# Nanobody changes against a nucleotidyl transferase domain

The target is a polymerase nucleotidyl transferase domain-containing protein from Candidatus Uhrbacteria.

Target sequence: MDRTTVNLQPIIEEYVGDLSRTIAIDGIFLFGSYARGDVRKDSDVDLIVLSEDFSDMNFIERMILLSRARGKGMLEFPADIIGYTPEEFADIEKDSVIMRQAKKEGRFVWKRNNNGA

Starting nanobody, numbered sequentially: QVQLVESGGGLVQAGGSLRLSCAASGITDRIRFMGWYRQAPGKERELVAGILTGTDVTYYADSVKGRFTISRDNAKNTVYLQMNSLKPEDTAVYYCAAIKGRYKLTLYWGQGTQVTVSS

Co-folded model of the target and the binder:
Amino acid sequence: MDRTTVNLQPIIEEYVGDLSRTIAIDGIFLFGSYARGDVRKDSDVDLIVLSEDFSDMNFIERMILLSRARGKGMLEFPADIIGYTPEEFADIEKDSVIMRQAKKEGRFVWKRNNNGA
Amino acid sequence: QVQLVESGGGLVQAGGSLRLSCAASGITDRIRFMGWYRQAPGKERELVAGILTGTDVTYYADSVKGRFTISRDNAKNTVYLQMNSLKPEDTAVYYCAAIKGRYKLTLYWGQGTQVTVSS
């Protein structure tokens, strides 16, 4: 698969479906090389998964849950997938210069529709 | 395969300081997290501090906030835990932990280093 031109949206939709079996997803934020359009052969897909359900989980528990939920589409990509609550994400650039840049360059590729999604 | 080697443990009086080191060696690509767990006698292992290597976002357990600082040497895949204002309740075996993977994640553990804080 040529990762430099792939449309991630169907793969993200599959992943949300897989994750939703375990946690309520508030959003998926894409950043890094895939958000910039600067994808190379060994590039990771950099994703942040937002869920209020992470408030009772430490970082390792979140990472394990997020890794185990990867289905066929997501498993075709090397990925760095991290979980935050929406509240953590709102303040995260205070804690990380890298996250400040990520929030500038990245975008939500999925958001929960509060109107009845 | 990753190997984690801890160092820097020992005996210290309350109020004192120690600095722990954990070096990752072997196949170290795609380390996503490095951090420290501790286990006191009769207690379960708990996550004390950690760092997400992709974003440098850090985590601290409430019991150590303001006293412990995690840092990372990006060039060497080494993390450090500076432990200040140590208390007897910080007495435990401290384990380095790392999560690695391109697709599926694997959790790796060090062998542990003893920290003993005398009153």

All structures and effects on binding described here are computed predictions, not measurements.

## Round 1: L52I + Y103L

Together, L52I in CDR2 and Y103L in CDR3 are expected to hurt binding severely. Originally, binder L52 rests against target F59, M63 and I82, while binder Y103 contacts target L75, F77 and P78 and hydrogen-bonds through its backbone to R70. The variant has no reliable pose, and the starting design remains the incumbent.

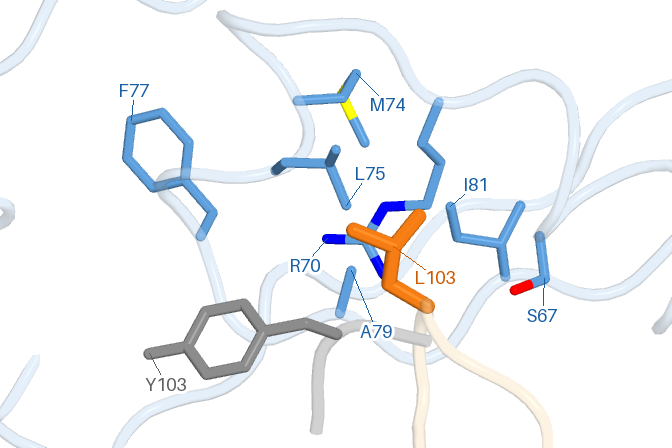
Y103L, overlaid on the earlier pose near target R70, L75 and F77, with the old side chain gray, the new one orange and target residues blue. Only one of the repeated predictions is pictured each time, with dashes for its possible hydrogen bonds; some don't hold up in repeat predictions, and the text doesn't count them.

## Round 2: L52F + Y103G

The pair L52F + Y103G is expected to hurt. The binder's F52 keeps the leucine's partners and adds target D80, but G103 gives up all of the tyrosine's contacts, making only a backbone hydrogen bond to target S67. The pose shifts, and either change could be responsible.

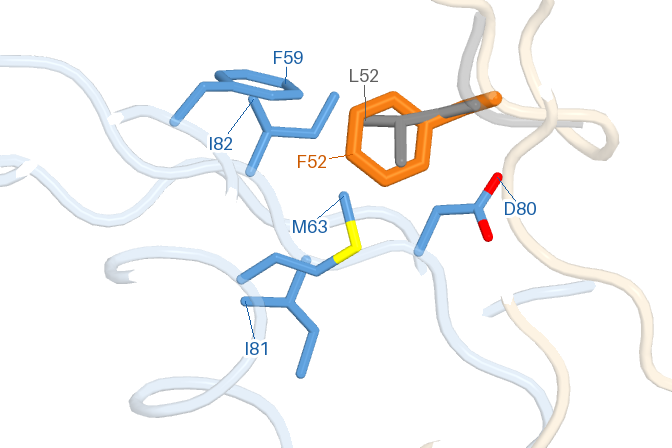
L52F near target F59, M63, D80 and I82, with the old binder overlaid on the new pose.

## Round 3: G101L

G101L, in CDR3, is also expected to hurt. The glycine only grazes target A79, whereas leucine reaches target M63. Binder R32 loses its contacts with target M63 and A79, though it gains a salt bridge to D80, suggesting that the added bulk displaces it.

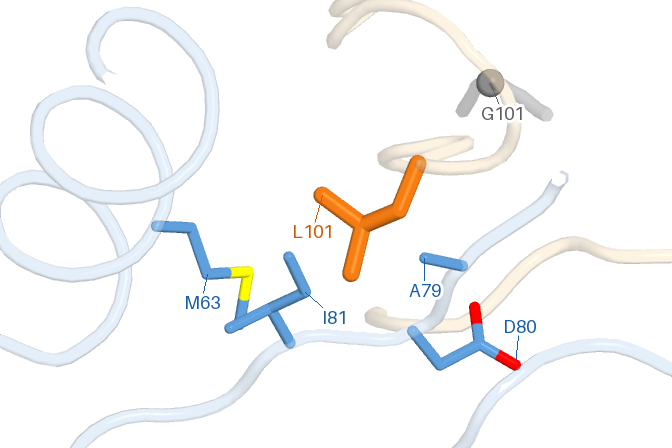
G101L beside target M63, A79 and D80.

## Round 4: Y103M

On its own, Y103M is expected to hurt greatly. No dependable pose emerges. A flexible methionine may be a poor substitute for the tyrosine ring against the target's nonpolar L75, F77 and P78.

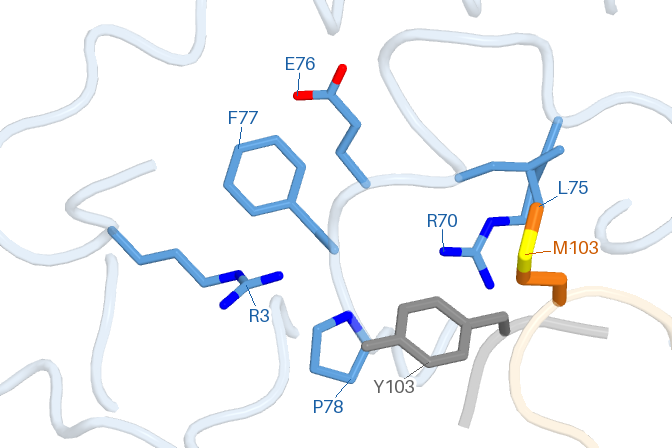
Y103M, overlaid on the earlier pose near target L75, F77 and P78.

## Round 5: I99V + Y103H

Combining I99V and Y103H in CDR3 is expected to hurt badly. Binder V99 still meets target I60 and M63, but the smaller, more polar H103 ring retains only target L75, losing F77, P78 and the bond to R70. This points toward position 103 without excluding a cost from the valine.

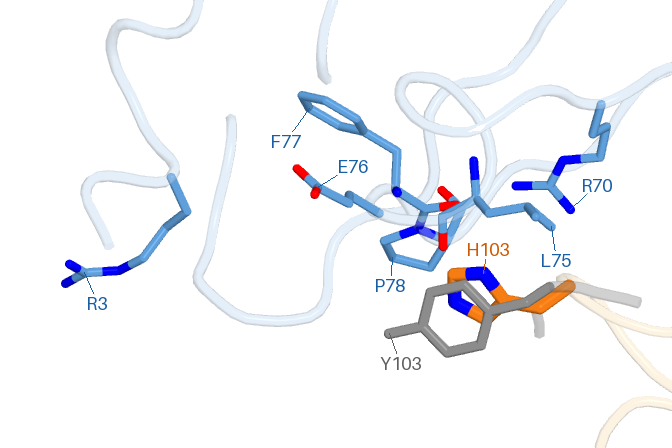
Y103H near target R70, L75, F77 and P78.

## Round 6: R32K

R32K, in CDR1, is expected to hurt despite preserving the charge. The arginine forms a salt bridge with target D44, lies against M63 and D80, and hydrogen-bonds to the A79 backbone. Lysine keeps only that last bond here, perhaps because its single amino group cannot engage as many partners as arginine's broad guanidinium.

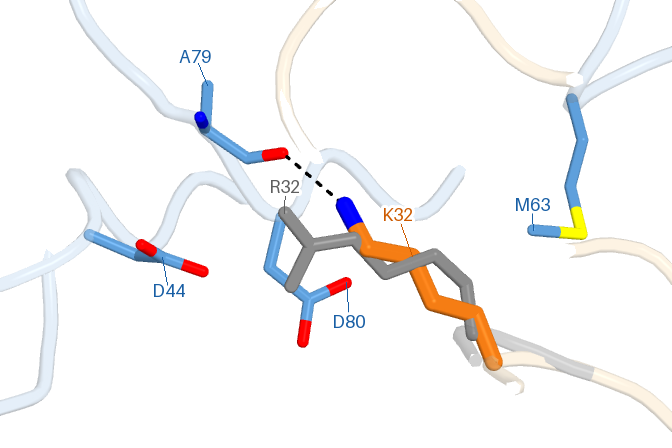
R32K among target D44, M63, A79 and D80.

## Round 7: R30H

The CDR1 change R30H is expected to help, and the variant becomes the incumbent. The arginine has a salt bridge to target D44 and a hydrogen bond to the D42 backbone, while histidine scarcely reaches D44. Binder R102 takes over both interactions, giving up its salt bridge to D42, and binder R32 adds one to target D80.

Three arginines may crowd this acidic patch. However, similar salt bridges appear in rounds 3 and 5, so they alone do not explain the gain.

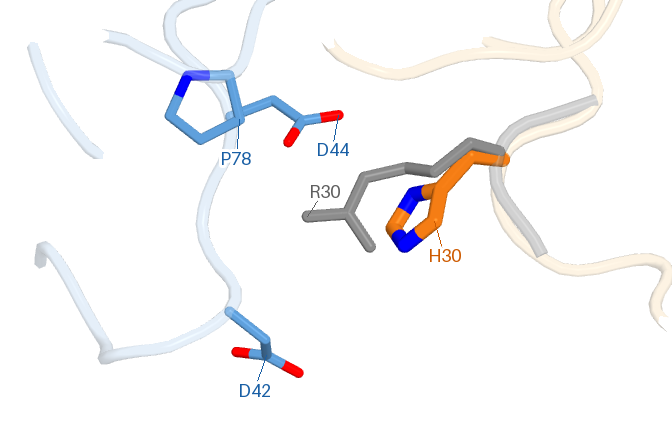
R30H near target D42, D44 and P78.

## Round 8: R32Y

On the new incumbent, R32Y is expected to hurt sharply. The variant cannot be placed with confidence. Tyrosine has no positive charge to sustain the arginine's salt bridges with target D44 and D80, a likely part of the cost.

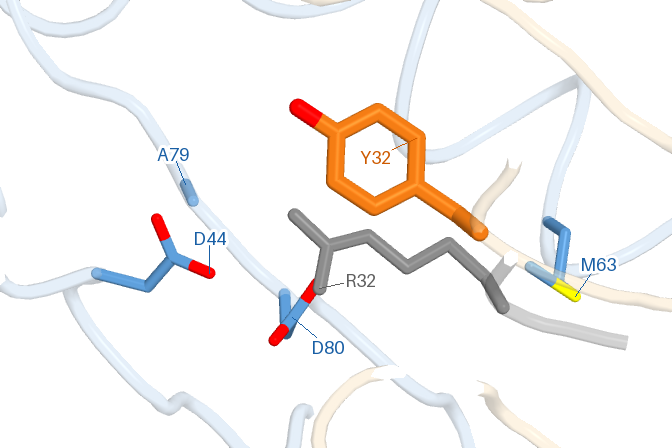
R32Y near target D44, M63, A79 and D80.

## Round 9: L52M

L52M is expected to hurt considerably. In this incumbent, binder L52 touches target F59 and Y84, whereas methionine reaches F59, M63, D80 and I82. Binder R32 meanwhile loses its packing against target M63 and D80, and binder T55 its hydrogen bond to target S96. The longer side chain seems to gain contacts at its neighbors' expense.

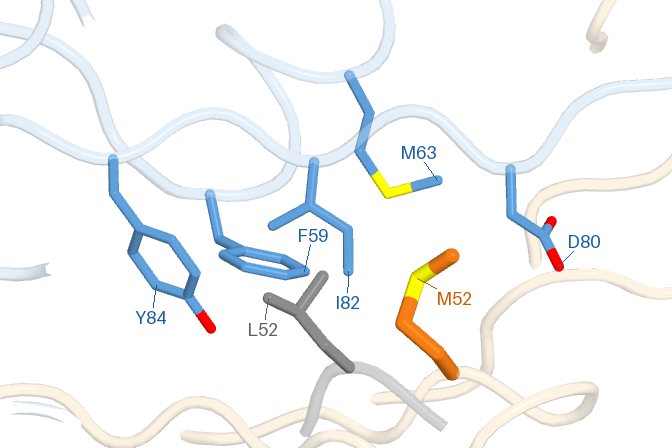
L52M among target F59, M63, D80, I82 and Y84.

## Round 10: R32K + L52W

Made together, R32K and L52W are expected to hurt substantially. Binder K32 holds the salt bridges to target D44 and D80 but loses M63 and A79. Binder W52 keeps target F59 and trades Y84 for M63 and I82. Charge pairing is apparently not enough, though the bulky tryptophan may share the blame.

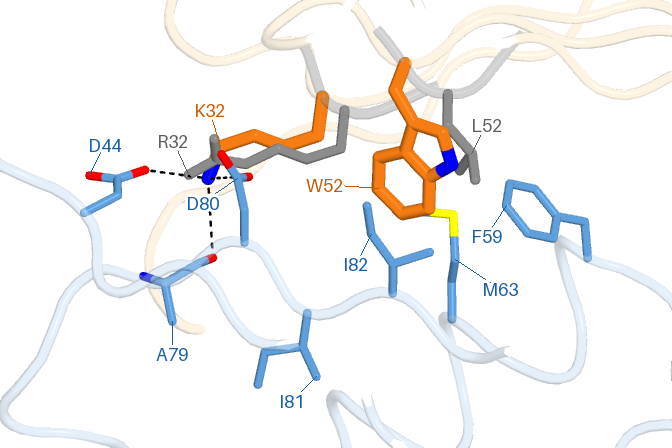
R32K and L52W near target D44, F59, M63, D80 and I82.

## Round 11: L52D + Y103W

The combination L52D + Y103W is expected to hurt heavily. Binder W103 preserves all of the tyrosine's contacts, but D52 loses target F59 and only brushes I82 and Y84. Binder R32 also loses its bond to target A79 and its salt bridge to D80. A carboxylate in nonpolar surroundings is the likelier cause, although neither change is tested alone.

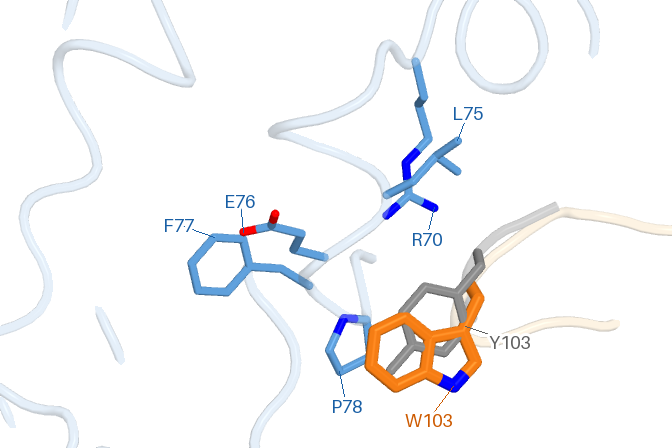
Y103W beside target R70, L75, F77 and P78.

## Round 12: T58D

T58D, in CDR2, is expected to hurt a great deal. The threonine makes only marginal contact with target F59, yet the aspartate variant has no trustworthy pose. The contacts do not explain this result.

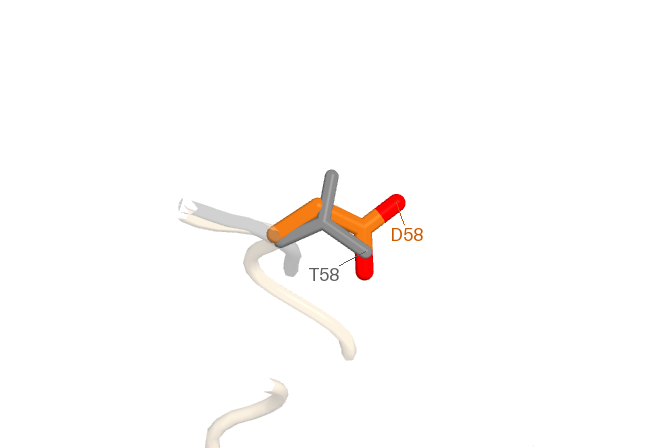
T58D, overlaid on the earlier pose, with no target residue close enough to draw.

## Round 13: L105I

L105I, in CDR3, is expected to make essentially no difference. Isoleucine keeps the leucine's contacts with target M63 and S67 and adds I64. This helical surface appears to accept either isomer, and the incumbent keeps its leucine.

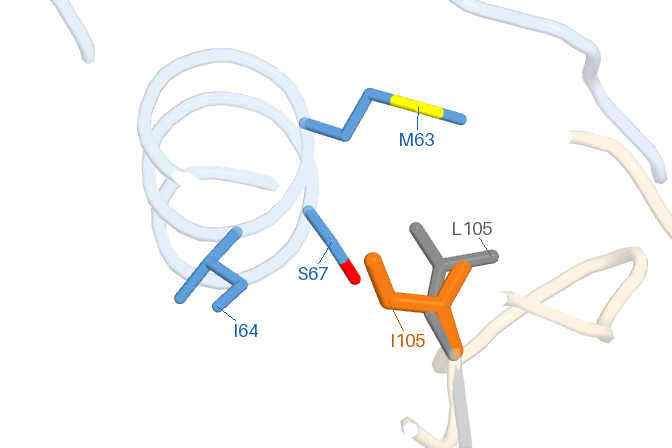
L105I against target M63, I64 and S67.

## Round 14: V57T + R102E

Pairing V57T in CDR2 with R102E in CDR3 is expected to hurt severely. No credible pose results. Threonine makes position 57 more polar where valine meets target F59, Y84 and I92, while glutamate reverses the charge facing target D42 and D44. Repulsion is plausible, but the two effects cannot be separated.

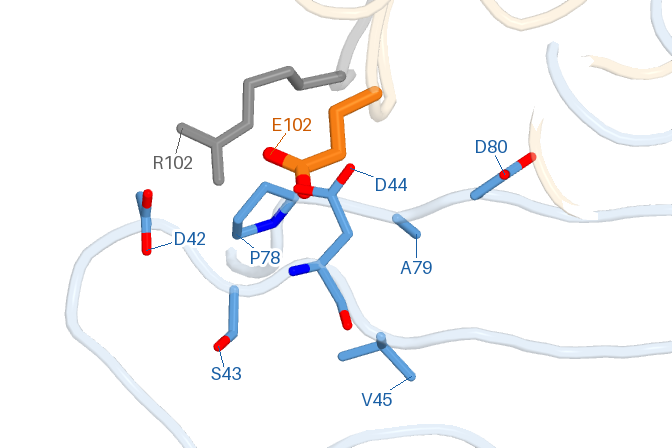
R102E, overlaid on the earlier pose near target D42, D44, P78 and A79.

## Round 15: T55V + Y59E

The CDR2 pair T55V + Y59E is expected to help, and both changes join R30H in the incumbent. Binder V55 keeps the threonine's backbone hydrogen bond to target S96 and its contact with M99, and adds F31, I82 and I98. Replacing a hydroxyl with a methyl plausibly suits this hydrophobic pocket.

Binder E59 still touches target F59, as the tyrosine does, and gains both contact with N58 and a hydrogen bond to the F59 backbone. Either change, or both, may supply the benefit.

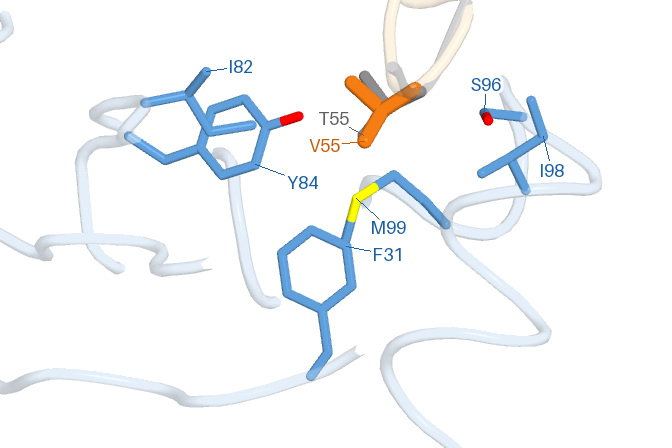
T55V among target F31, I82, S96, I98 and M99.

## Round 16: E59Y + R102K

Restoring tyrosine with E59Y, alongside R102K, is expected to hurt badly. Binder Y59 loses target N58 and the bond to the F59 backbone. Binder K102 keeps target P78 and A79, but has a salt bridge to D42 in place of the arginine's interactions with D44, R70 and the D42 backbone. Since both sites change, this does not isolate the value of E59.

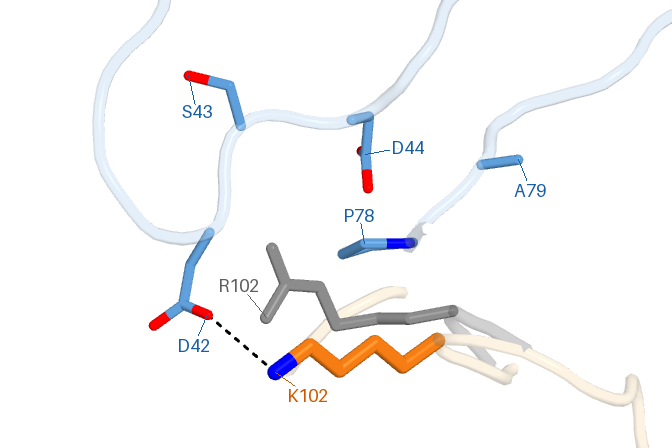
R102K near target D42, D44, P78 and A79.

## Round 17: L52I + Y103N

L52I + Y103N is expected to hurt. Binder I52 matches the leucine's current contacts with target F59, M63 and I82. Binder N103 keeps the bond to target R70 and adds one to the L75 backbone, but loses the ring's packing, while binder R32 and R102 both lose their bonds to target A79. Polar contacts seem not to replace the ring, though the isoleucine may also contribute.

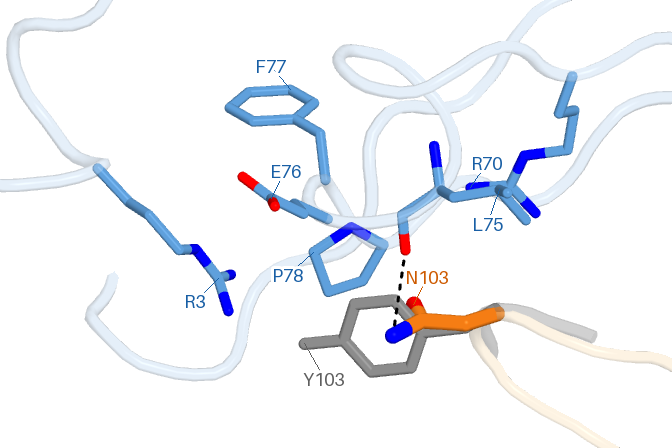
Y103N near target R70, L75, F77 and P78.

## Round 18: F33M + V57Y

Changing CDR1 and CDR2 together with F33M + V57Y is expected to hurt greatly. Binder M33 keeps target I60 but exchanges F59 for M63, and Y57 keeps target F59 but exchanges I92 for D95. Binder L52 also loses target I82, and binder V55 loses target F31, so the larger tyrosine may disturb CDR2 packing. Neither change is kept.

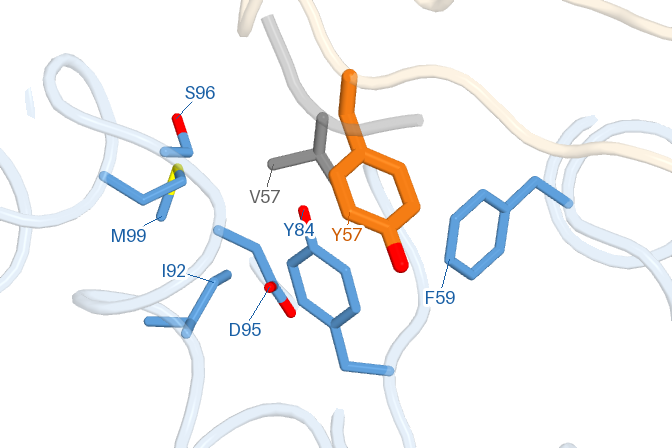
V57Y near target F59, I92 and D95.

## Final design: R30H + T55V + Y59E

The best design is the incumbent from round 15. It has a confidently modelled interface and is predicted to bind far better than the starting nanobody.

Final sequence: QVQLVESGGGLVQAGGSLRLSCAASGITDHIRFMGWYRQAPGKERELVAGILTGVDVTEYADSVKGRFTISRDNAKNTVYLQMNSLKPEDTAVYYCAAIKGRYKLTLYWGQGTQVTVSS

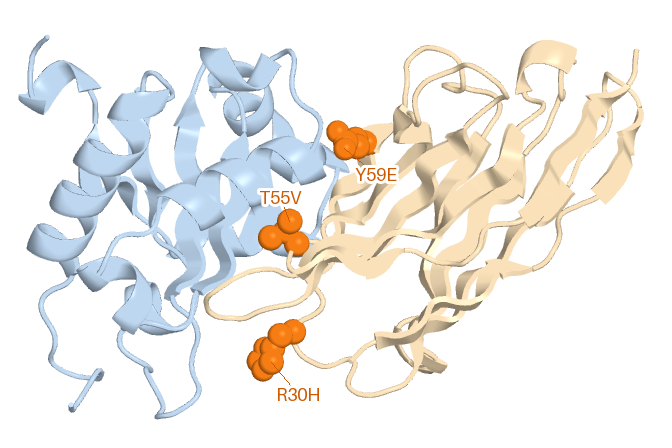
The final complex, with the target pale blue, the binder pale orange and the side chains that differ from the start shown as orange spheres.

## What the target wants from a binder

At the target's acidic D42, D44 and D80, the predictions favor arginines at binder positions 32 and 102, which combine salt bridges with hydrogen bonds to the target backbone. Histidine is preferred to a third arginine at 30.

On the hydrophobic face around target F31, F59, I60, M63, I82, I92 and M99, they favor the binder's F33 and modest aliphatic side chains: L52, V55, V57 and I99, with leucine or isoleucine at 105. Binder E59 adds a hydrogen bond at the edge, although its benefit is seen only together with V55. Framework Y37 and L47 and CDR2 D56 also contact the target but are untested.

Against target L75, F77 and P78, tyrosine is favored at binder position 103. Every variant replacing it fares worse, though only methionine is tested alone.

The predictions argue against lysine or tyrosine at binder position 32, methionine at 52, aspartate at 58 and leucine at 101. Paired changes also suggest avoiding aromatic bulk at 52 or 57 and negative charge at 52 or 102. Extra contacts at one position are a poor guide, especially when neighboring residues lose theirs.